Biochemist: The target is the RNA 2',3'-cyclic phosphodiesterase of Methanohalophilus, or possibly one domain of it, and the binder is a 92-residue minibinder.

Target sequence: MVRIFVAVELPVDFTQVIKEVQENFRELGKMKIVPAELVHVTLKFLGEVDEDKIAEITQSLENISCEPFTCLIKGVGIFPNAKRPRVLWLGIEGDFGPLYKQVEYYLEKEGFESDTREFTAHATIARIKHIPRSNMNQFASIVEETEDVEFGKFTVDNFRLKKSILTPEGPVYETLRQFNL

Starting binder: MSRRERRRRRREGEPSAETLRLEREVERLIREARRDPGAVERVYRVMRRLFELYDGDYLGFIVFYLKARRAARRYGLREAAELLDALRRELQ

Structure prediction before any mutation:
Amino acid sequence: MVRIFVAVELPVDFTQVIKEVQENFRELGKMKIVPAELVHVTLKFLGEVDEDKIAEITQSLENISCEPFTCLIKGVGIFPNAKRPRVLWLGIEGDFGPLYKQVEYYLEKEGFESDTREFTAHATIARIKHIPRSNMNQFASIVEETEDVEFGKFTVDNFRLKKSILTPEGPVYETLRQFNL
Amino acid sequence: MSRRERRRRRREGEPSAETLRLEREVERLIREARRDPGAVERVYRVMRRLFELYDGDYLGFIVFYLKARRAARRYGLREAAELLDALRRELQ
């Protein structure tokens, strides 16, 4: 069994920007900071999958065909909300619809439950364990001050099937296959 | 640092020596703004020059903006923070 997911990576050019955003939050509470080099846009989490299924999943994803598109990385946000912050993320504006719909379509054929809810593109930069009440106002203020910042643009011209390996130092990601658009 | 080395660093995305000096000057001016009302206006002028030196390197400018904004917040400098935000929005 391996943990796998389908994702779009951010260009390495954004690593320093992501680190500077994360620095605004690092000391405000207990959280797991996503290494900036590993920040990505998840299209679909597949969970624990038998290794002998990977070839079939890969072949199914090879049928995906859509045009490359430009994205804007804009704003810092929180899931689910500021009263119970669990995930800190960067917003991604771009035409993910065609790509996302095909990922859902072909993976449903492989037995993965389809998600019909609206896809909201984002890149997780930290997972929040706890924000002390004494820091909550500052936390919310920083989110507010950065919610309209346009961090930059990039082009999505590929997506990847990725494996997640948990190590004592945190997760490690391995690209199983890159698919060019 | 030689002129050739400065040009190579800029092509590779590294800031020039002049850029680094101006970044340090902005940080110093933010710290001084508590005691010197004129420092905020000098921050404005230095920020506009940094924008020119970044010459389309938007990612470099955003990195610097984030650093400067954090410094202004740390020192409680509301006027400097508002100026930095206004300049960033002007460039977006």
């Amino acid at each position: 069994m391996v943990r796998i997911f389908v994702a779009v990576e951010l260009p390495v050019d954004f690593t320093q920007v992501i680190k500077e955003v994360q620095e605004n939050f690092r000391e405000l509470g207990k959280m797991k900071i996503v290494p900036a080099e590993l920040v990505h846009v998840t299209l679909k989490f597949l969970g624990e999958v038998d290794e002998d299924k990977i070839a079939e999943i890969t072949q199914s994803l090879e049928n995906i065909s859509c045009e490359p598109f430009t994205c804007l990385i804009k704003g810092v946000g929180i899931f689910p909300n500021a009263k119970r912050p669990r995930v800190l993320w960067l917003g991604i504006e771009g035409d993910f619809g065609p790509l996302y719909k095909q990922v859902e379509y072909y993976l449903e054929k492989e037995g993965f439950e389809s998600d019909t809810r609206e896809f909201t593109a984002h890149a997780t930069i930290a997972r929040i364990k706890h924000i002390p009440r004494s820091n909550m106002n500052q936390f919310a203020s920083i989110v507010e001050e950065t919610e309209d910042v346009e961090f930059g643009k990039f082009t999505v011209d590929n997506f990847r099937l990725k494996k997640s390996i948990l190590t004592p130092e945190g997760p490690v990601y391995e690209t199983l296959r890159q698919f060019n658009l | 640092m030689s002129r050739r080395e400065r040009r190579r660093r800029r092509r590779e995305g590294e800031p020039s020596a002049e850029t680094l000096r101006l970044e340090r000057e902005v940080e110093r001016l933010i710290r001084e703004a508590r005691r010197d009302p004129g420092a905020v206006e000098r921050v404005y002028r230095v920020m506009r020059r940094l924008f020119e030196l970044y010459d389309g390197d938007y990612l470099g400018f955003i990195v610097f903006y984030l650093k400067a904004r954090r410094a202004a917040r740390r020192y409680g400098l509301r006027e400097a923070a508002e100026l930095l935000d206004a300049l960033r929005r002007e460039l977006q």

What is the site like?

Structural biologist: It spans target helices and a neighbouring loop and strand. Hydrophobic F14, V17 and F151 lie among acidic D13, E20, E145, D148 and E150, facing the binder's fourth and fifth helices. All structures and effects on binding here are computed predictions, not measurements.

Biochemist: The first candidate mutates the binder with Y58R/L83A. What happens?

Structural biologist: Predicted binding is improved, so this becomes the parent, the best design so far. Y58 lies against the target's E150, F151 and G152 and hydrogen-bonds to the E150 backbone, whereas arginine only grazes them. Position 83 makes no lasting contact either way. Binder L59 picks up target V17, while binder L66 loses F151. Positive charge may suit this acidic site, but the contacts don't clearly explain the gain.

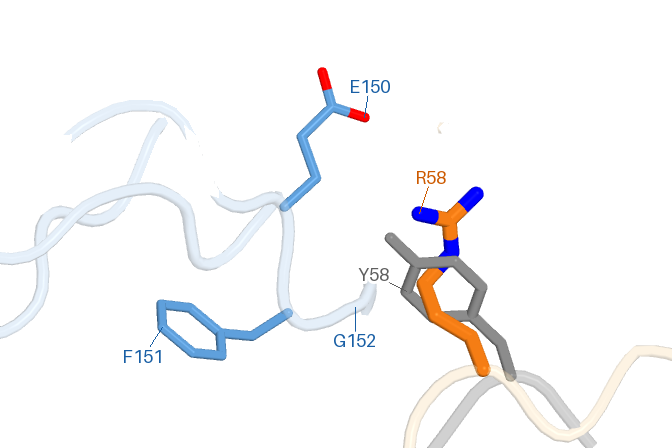
Y58R beside target E150, F151 and G152, with the old side chain gray, the new one orange and target residues blue. These views use one predicted model apiece and draw its polar contacts as dashes; the discussion ignores those that don't recur across predictions.

Biochemist: What about L66A/R89F/Q92D?

Structural biologist: A large predicted loss, with no reliable placement of the binder. In the parent, L66 rests on target E20, R89 forms a salt bridge with D148, and Q92 hydrogen-bonds to the backbone of D148 and E150. Less packing, a missing bridge and a new carboxylate near acids could all contribute.

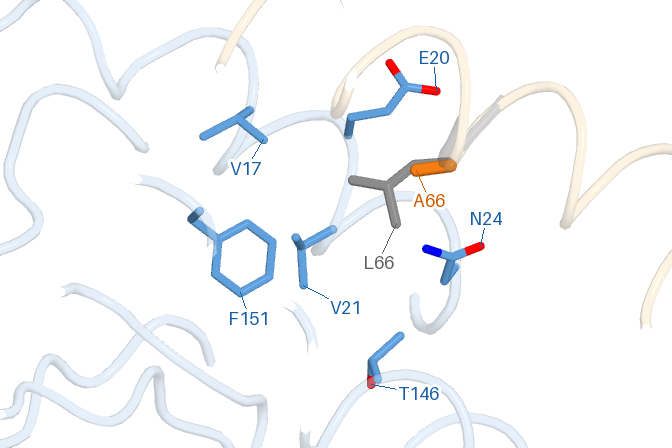
L66A overlaid on the parent's pose, near target V17, E20, V21 and F151.

Biochemist: And L59A/Q92R?

Structural biologist: It ranks far lower, and its binding geometry is uncertain. The parent's L59 covers target D13, F14 and V17, which alanine is probably too short to do. Arginine might also disturb the backbone hydrogen bonds made by Q92, so neither mutation can be singled out.

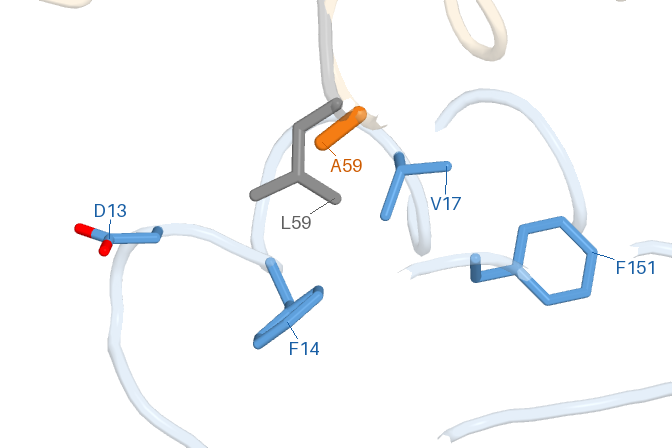
L59A with target D13, F14, V17 and F151.

Biochemist: How does L59V/L66K fare?

Structural biologist: Computed binding goes down sharply, leaving no dependable complex to inspect. Valine shortens the binder's reach toward target F14 and V17. Lysine could in principle pair with target E20, but it puts a charge where leucine offers nonpolar packing.

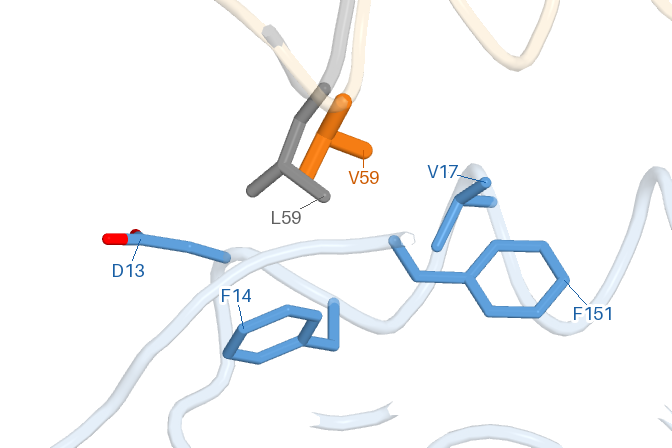
L59V overlaid on the parent's pose, near target D13, F14 and V17.

Biochemist: What does L59I/I62V/V63A do?

Structural biologist: It gives a predicted gain and becomes the parent. I59 keeps leucine's contacts with target D13, F14 and V17. V62 holds V17 and F151 but gives up V149, and A63 keeps V17 while releasing Q16 and E20. This trimmer hydrophobic face may seat helix 4 more comfortably, though the credit belongs to the set.

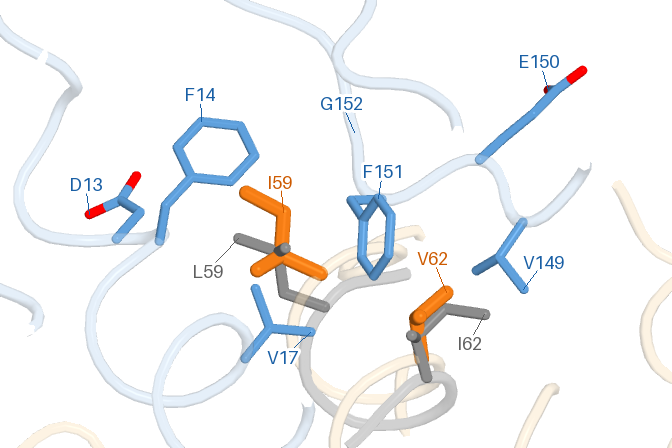
L59I and I62V with target D13, F14, V17, V149 and F151.

Biochemist: What comes of E12L/G56E/D85M?

Structural biologist: That combination is expected to hurt. Binder positions 12 and 56 have no persistent target contact before or after, while M85 gains packing against target E145. The contacts leave the loss unexplained.

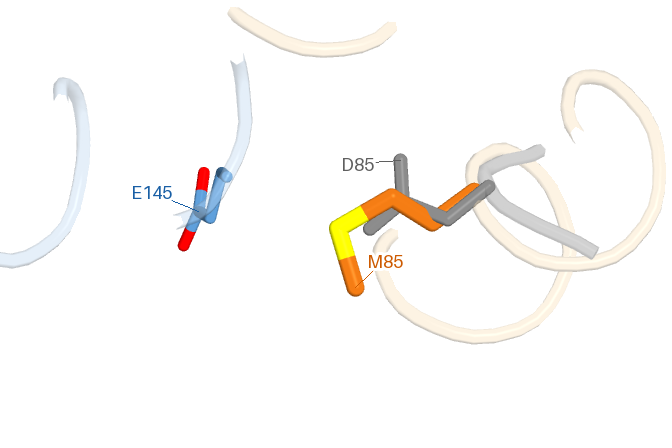
D85M beside target E145.

Biochemist: And the binder mutations E23R/A81V?

Structural biologist: The candidate ranks lower. Neither position engages the target steadily with either side chain. Binder D85 now comes close to target E145, so repulsion between the acids is a possible indirect cause.

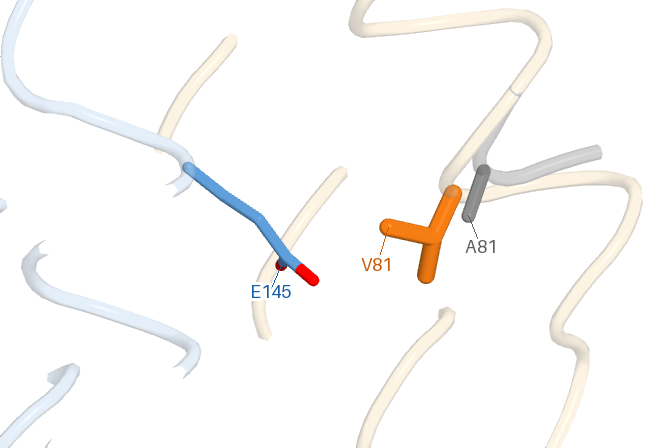
A81V with target E145.

Biochemist: How about R88F/R89L/Q92R?

Structural biologist: Predicted binding is greatly reduced, and no trustworthy arrangement emerges. The parent's R88 and R89 both form salt bridges with target D148, and R88 and Q92 hydrogen-bond to the nearby target backbone. Phenylalanine and leucine cannot supply those polar interactions, and an arginine at 92 apparently doesn't compensate.

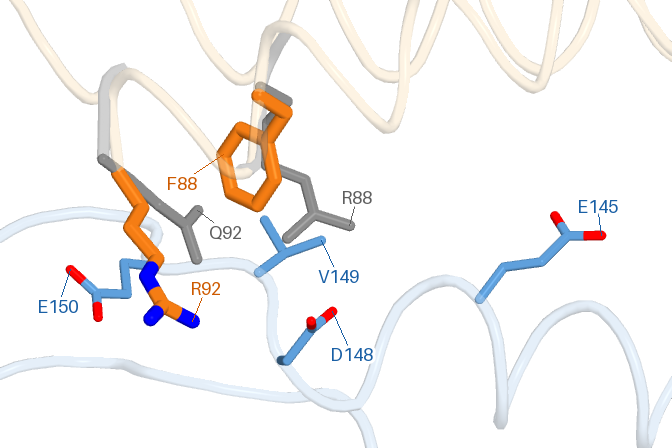
Q92R and R88F overlaid on the parent's pose, near target E145, D148, V149 and E150.

Biochemist: What happens with R70I/R73E?

Structural biologist: Computed binding drops steeply, with the binder's position unresolved. In the parent, R70 pairs with target E20 and leans on E23 and N24. R73 pairs with target E145, hydrogen-bonds to N24 and lies against I142. Removing one positive charge and reversing the other probably turns attraction into repulsion.

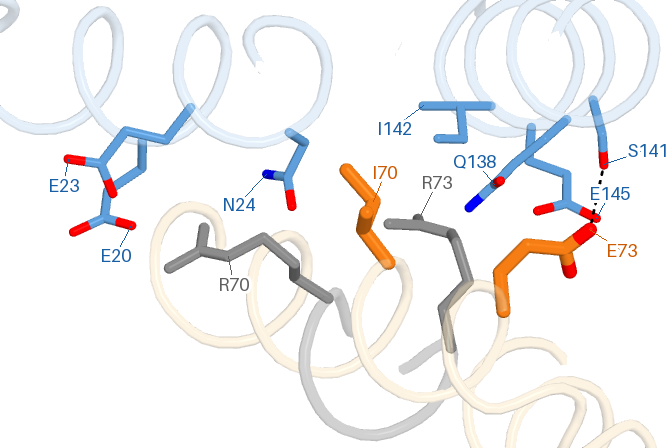
R70I and R73E with target E20, N24, I142 and E145.

Biochemist: And I59L/A63G/R73H?

Structural biologist: This ranks much lower. L59 touches the same residues as isoleucine, but G63 only brushes target V17 and E20, and glycine may loosen the helix. H73 hydrogen-bonds to target Q138 instead of engaging N24, I142 and E145. Binder R69 also loses its bridge to E145, while binder D85 approaches that acid. Poorer charge pairing there plausibly outweighs new contacts made by binder R58 and L66.

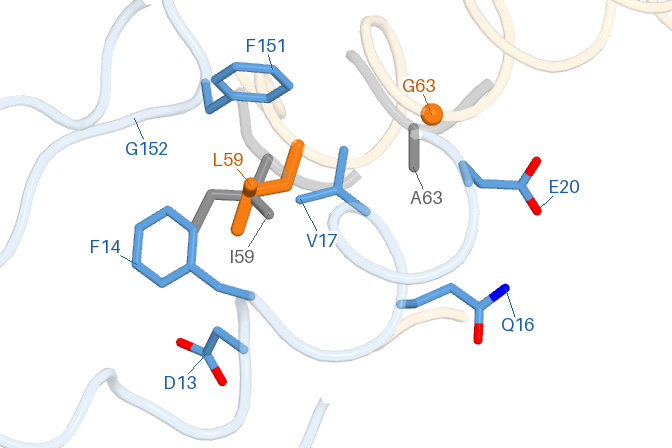
I59L and A63G with target D13, F14, V17 and E20.

Biochemist: Where does R69A/R88M land?

Structural biologist: It is a large predicted loss. A69 no longer reaches target E145. M88 retains packing on V149 but loses the D148 salt bridge and the backbone hydrogen bonds, and binder R89 lets go of D148 too. Contacts gained elsewhere, including a hydrogen bond from binder R58 to the E150 backbone, seem a poor substitute for the charge pairs.

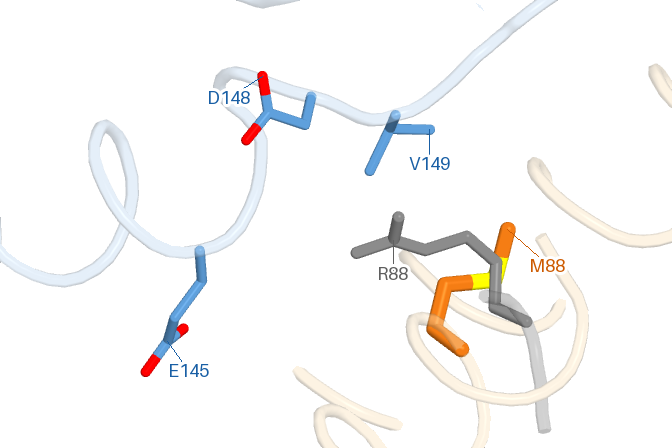
R88M with target E145, D148 and V149.

Biochemist: What about A63L/R69H/R73E?

Structural biologist: It is expected to hurt badly, and no convincing docking results. Both binder arginines that pair with target E145 are gone, one replaced by a like charge. Leucine may also crowd target V17 where alanine fits.

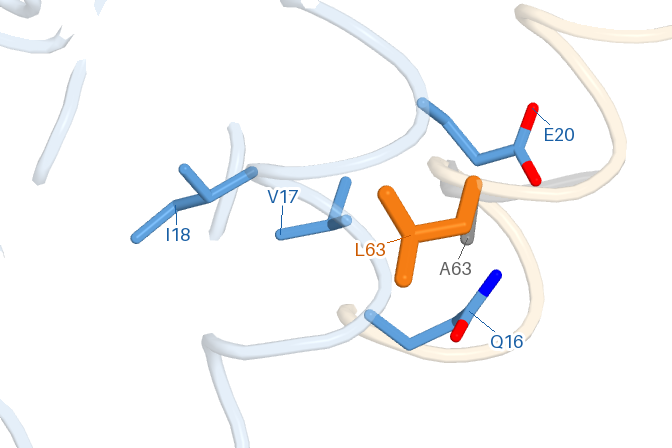
A63L overlaid on the parent's pose, near target Q16, V17 and E20.

Biochemist: How does A63V/R88H/R89Q compare?

Structural biologist: Predicted binding is strongly reduced. H88 keeps only the packing on target V149, and Q89 has no stable partner, so the salt bridges to D148 vanish. V63 regains target Q16 and E20, while binder V62 loses V17. Since earlier parents carry V63, the missing arginines are the likelier cause.

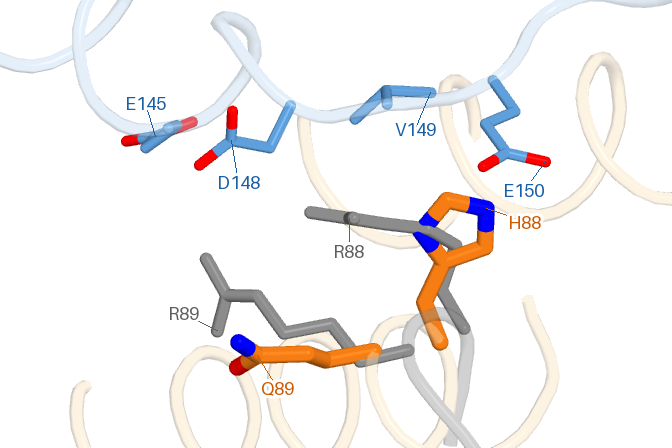
R88H and R89Q with target E145, D148, V149 and E150.

Biochemist: And R58L/R69N/R70Y?

Structural biologist: It ranks far below the parent and has no well-defined bound position. R58 only skims target F151 in the parent, but R69 and R70 pair with target E145 and E20. Neutral replacements presumably weaken the electrostatic match.

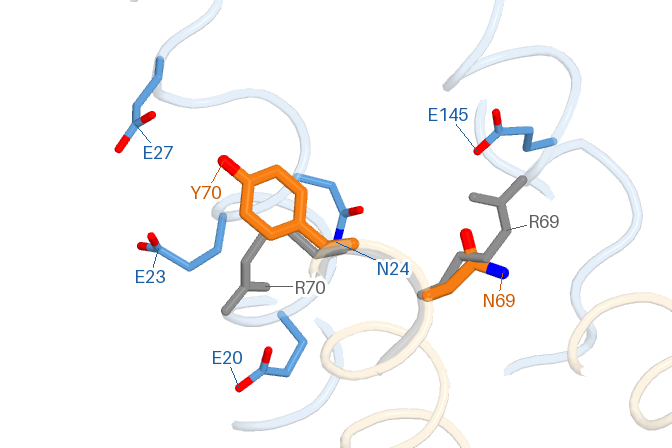
R70Y and R69N overlaid on the parent's pose, near target E20, E23, N24 and E145.

Biochemist: What does I59V/V62D/R70W do?

Structural biologist: Computed binding goes down a long way, and the new contacts are too uncertain to read. Aspartate puts a charge where V62 meets the target's nonpolar V17 and F151, tryptophan cannot form the salt bridge to E20, and valine offers less surface at 59. Any of these could matter.

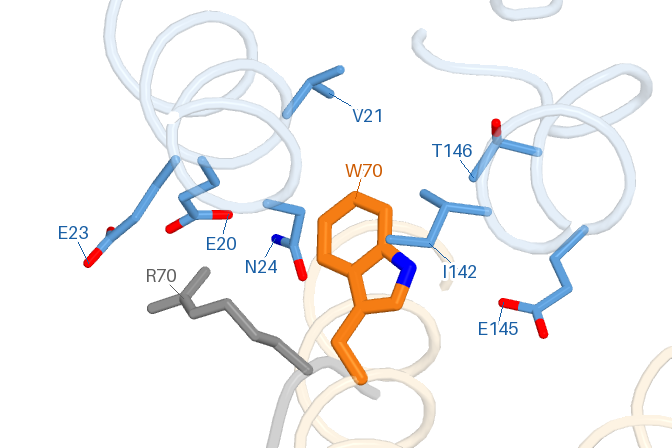
R70W with target E20, V21, E23 and N24.

Biochemist: Which design ranks highest overall?

Structural biologist: The one carrying Y58R/L59I/I62V/V63A/L83A. Its predicted binding is improved over the start, and its interface is modelled with confidence.

Final binder: MSRRERRRRRREGEPSAETLRLEREVERLIREARRDPGAVERVYRVMRRLFELYDGDRIGFVAFYLKARRAARRYGLREAAEALDALRRELQ

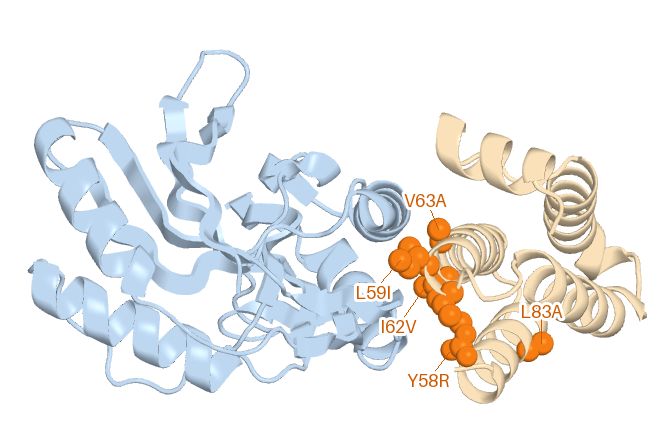
The final complex, with the target pale blue, the binder pale orange and side chains that differ from the start as orange spheres.

Biochemist: So what does this target want from a binder?

Structural biologist: The predictions favor a compact hydrophobic patch bordered by positive charge. On helix 4, that means isoleucine at 59, valine at 62 and alanine at 63 over target F14, V17 and F151, with leucine at 66 against E20, V21 and F151. Arginines meet the target's acids: 70 pairs with E20, 69 and 73 with E145, and 88 and 89 with D148. Glutamine at 92 hydrogen-bonds to the target loop's backbone.

Because the mutations come in groups, each position's preference is an inference. Still, the predictions argue against neutralizing or reversing those arginines, putting charge into the hydrophobic patch, shortening residue 59, or bringing an acid close to target E145.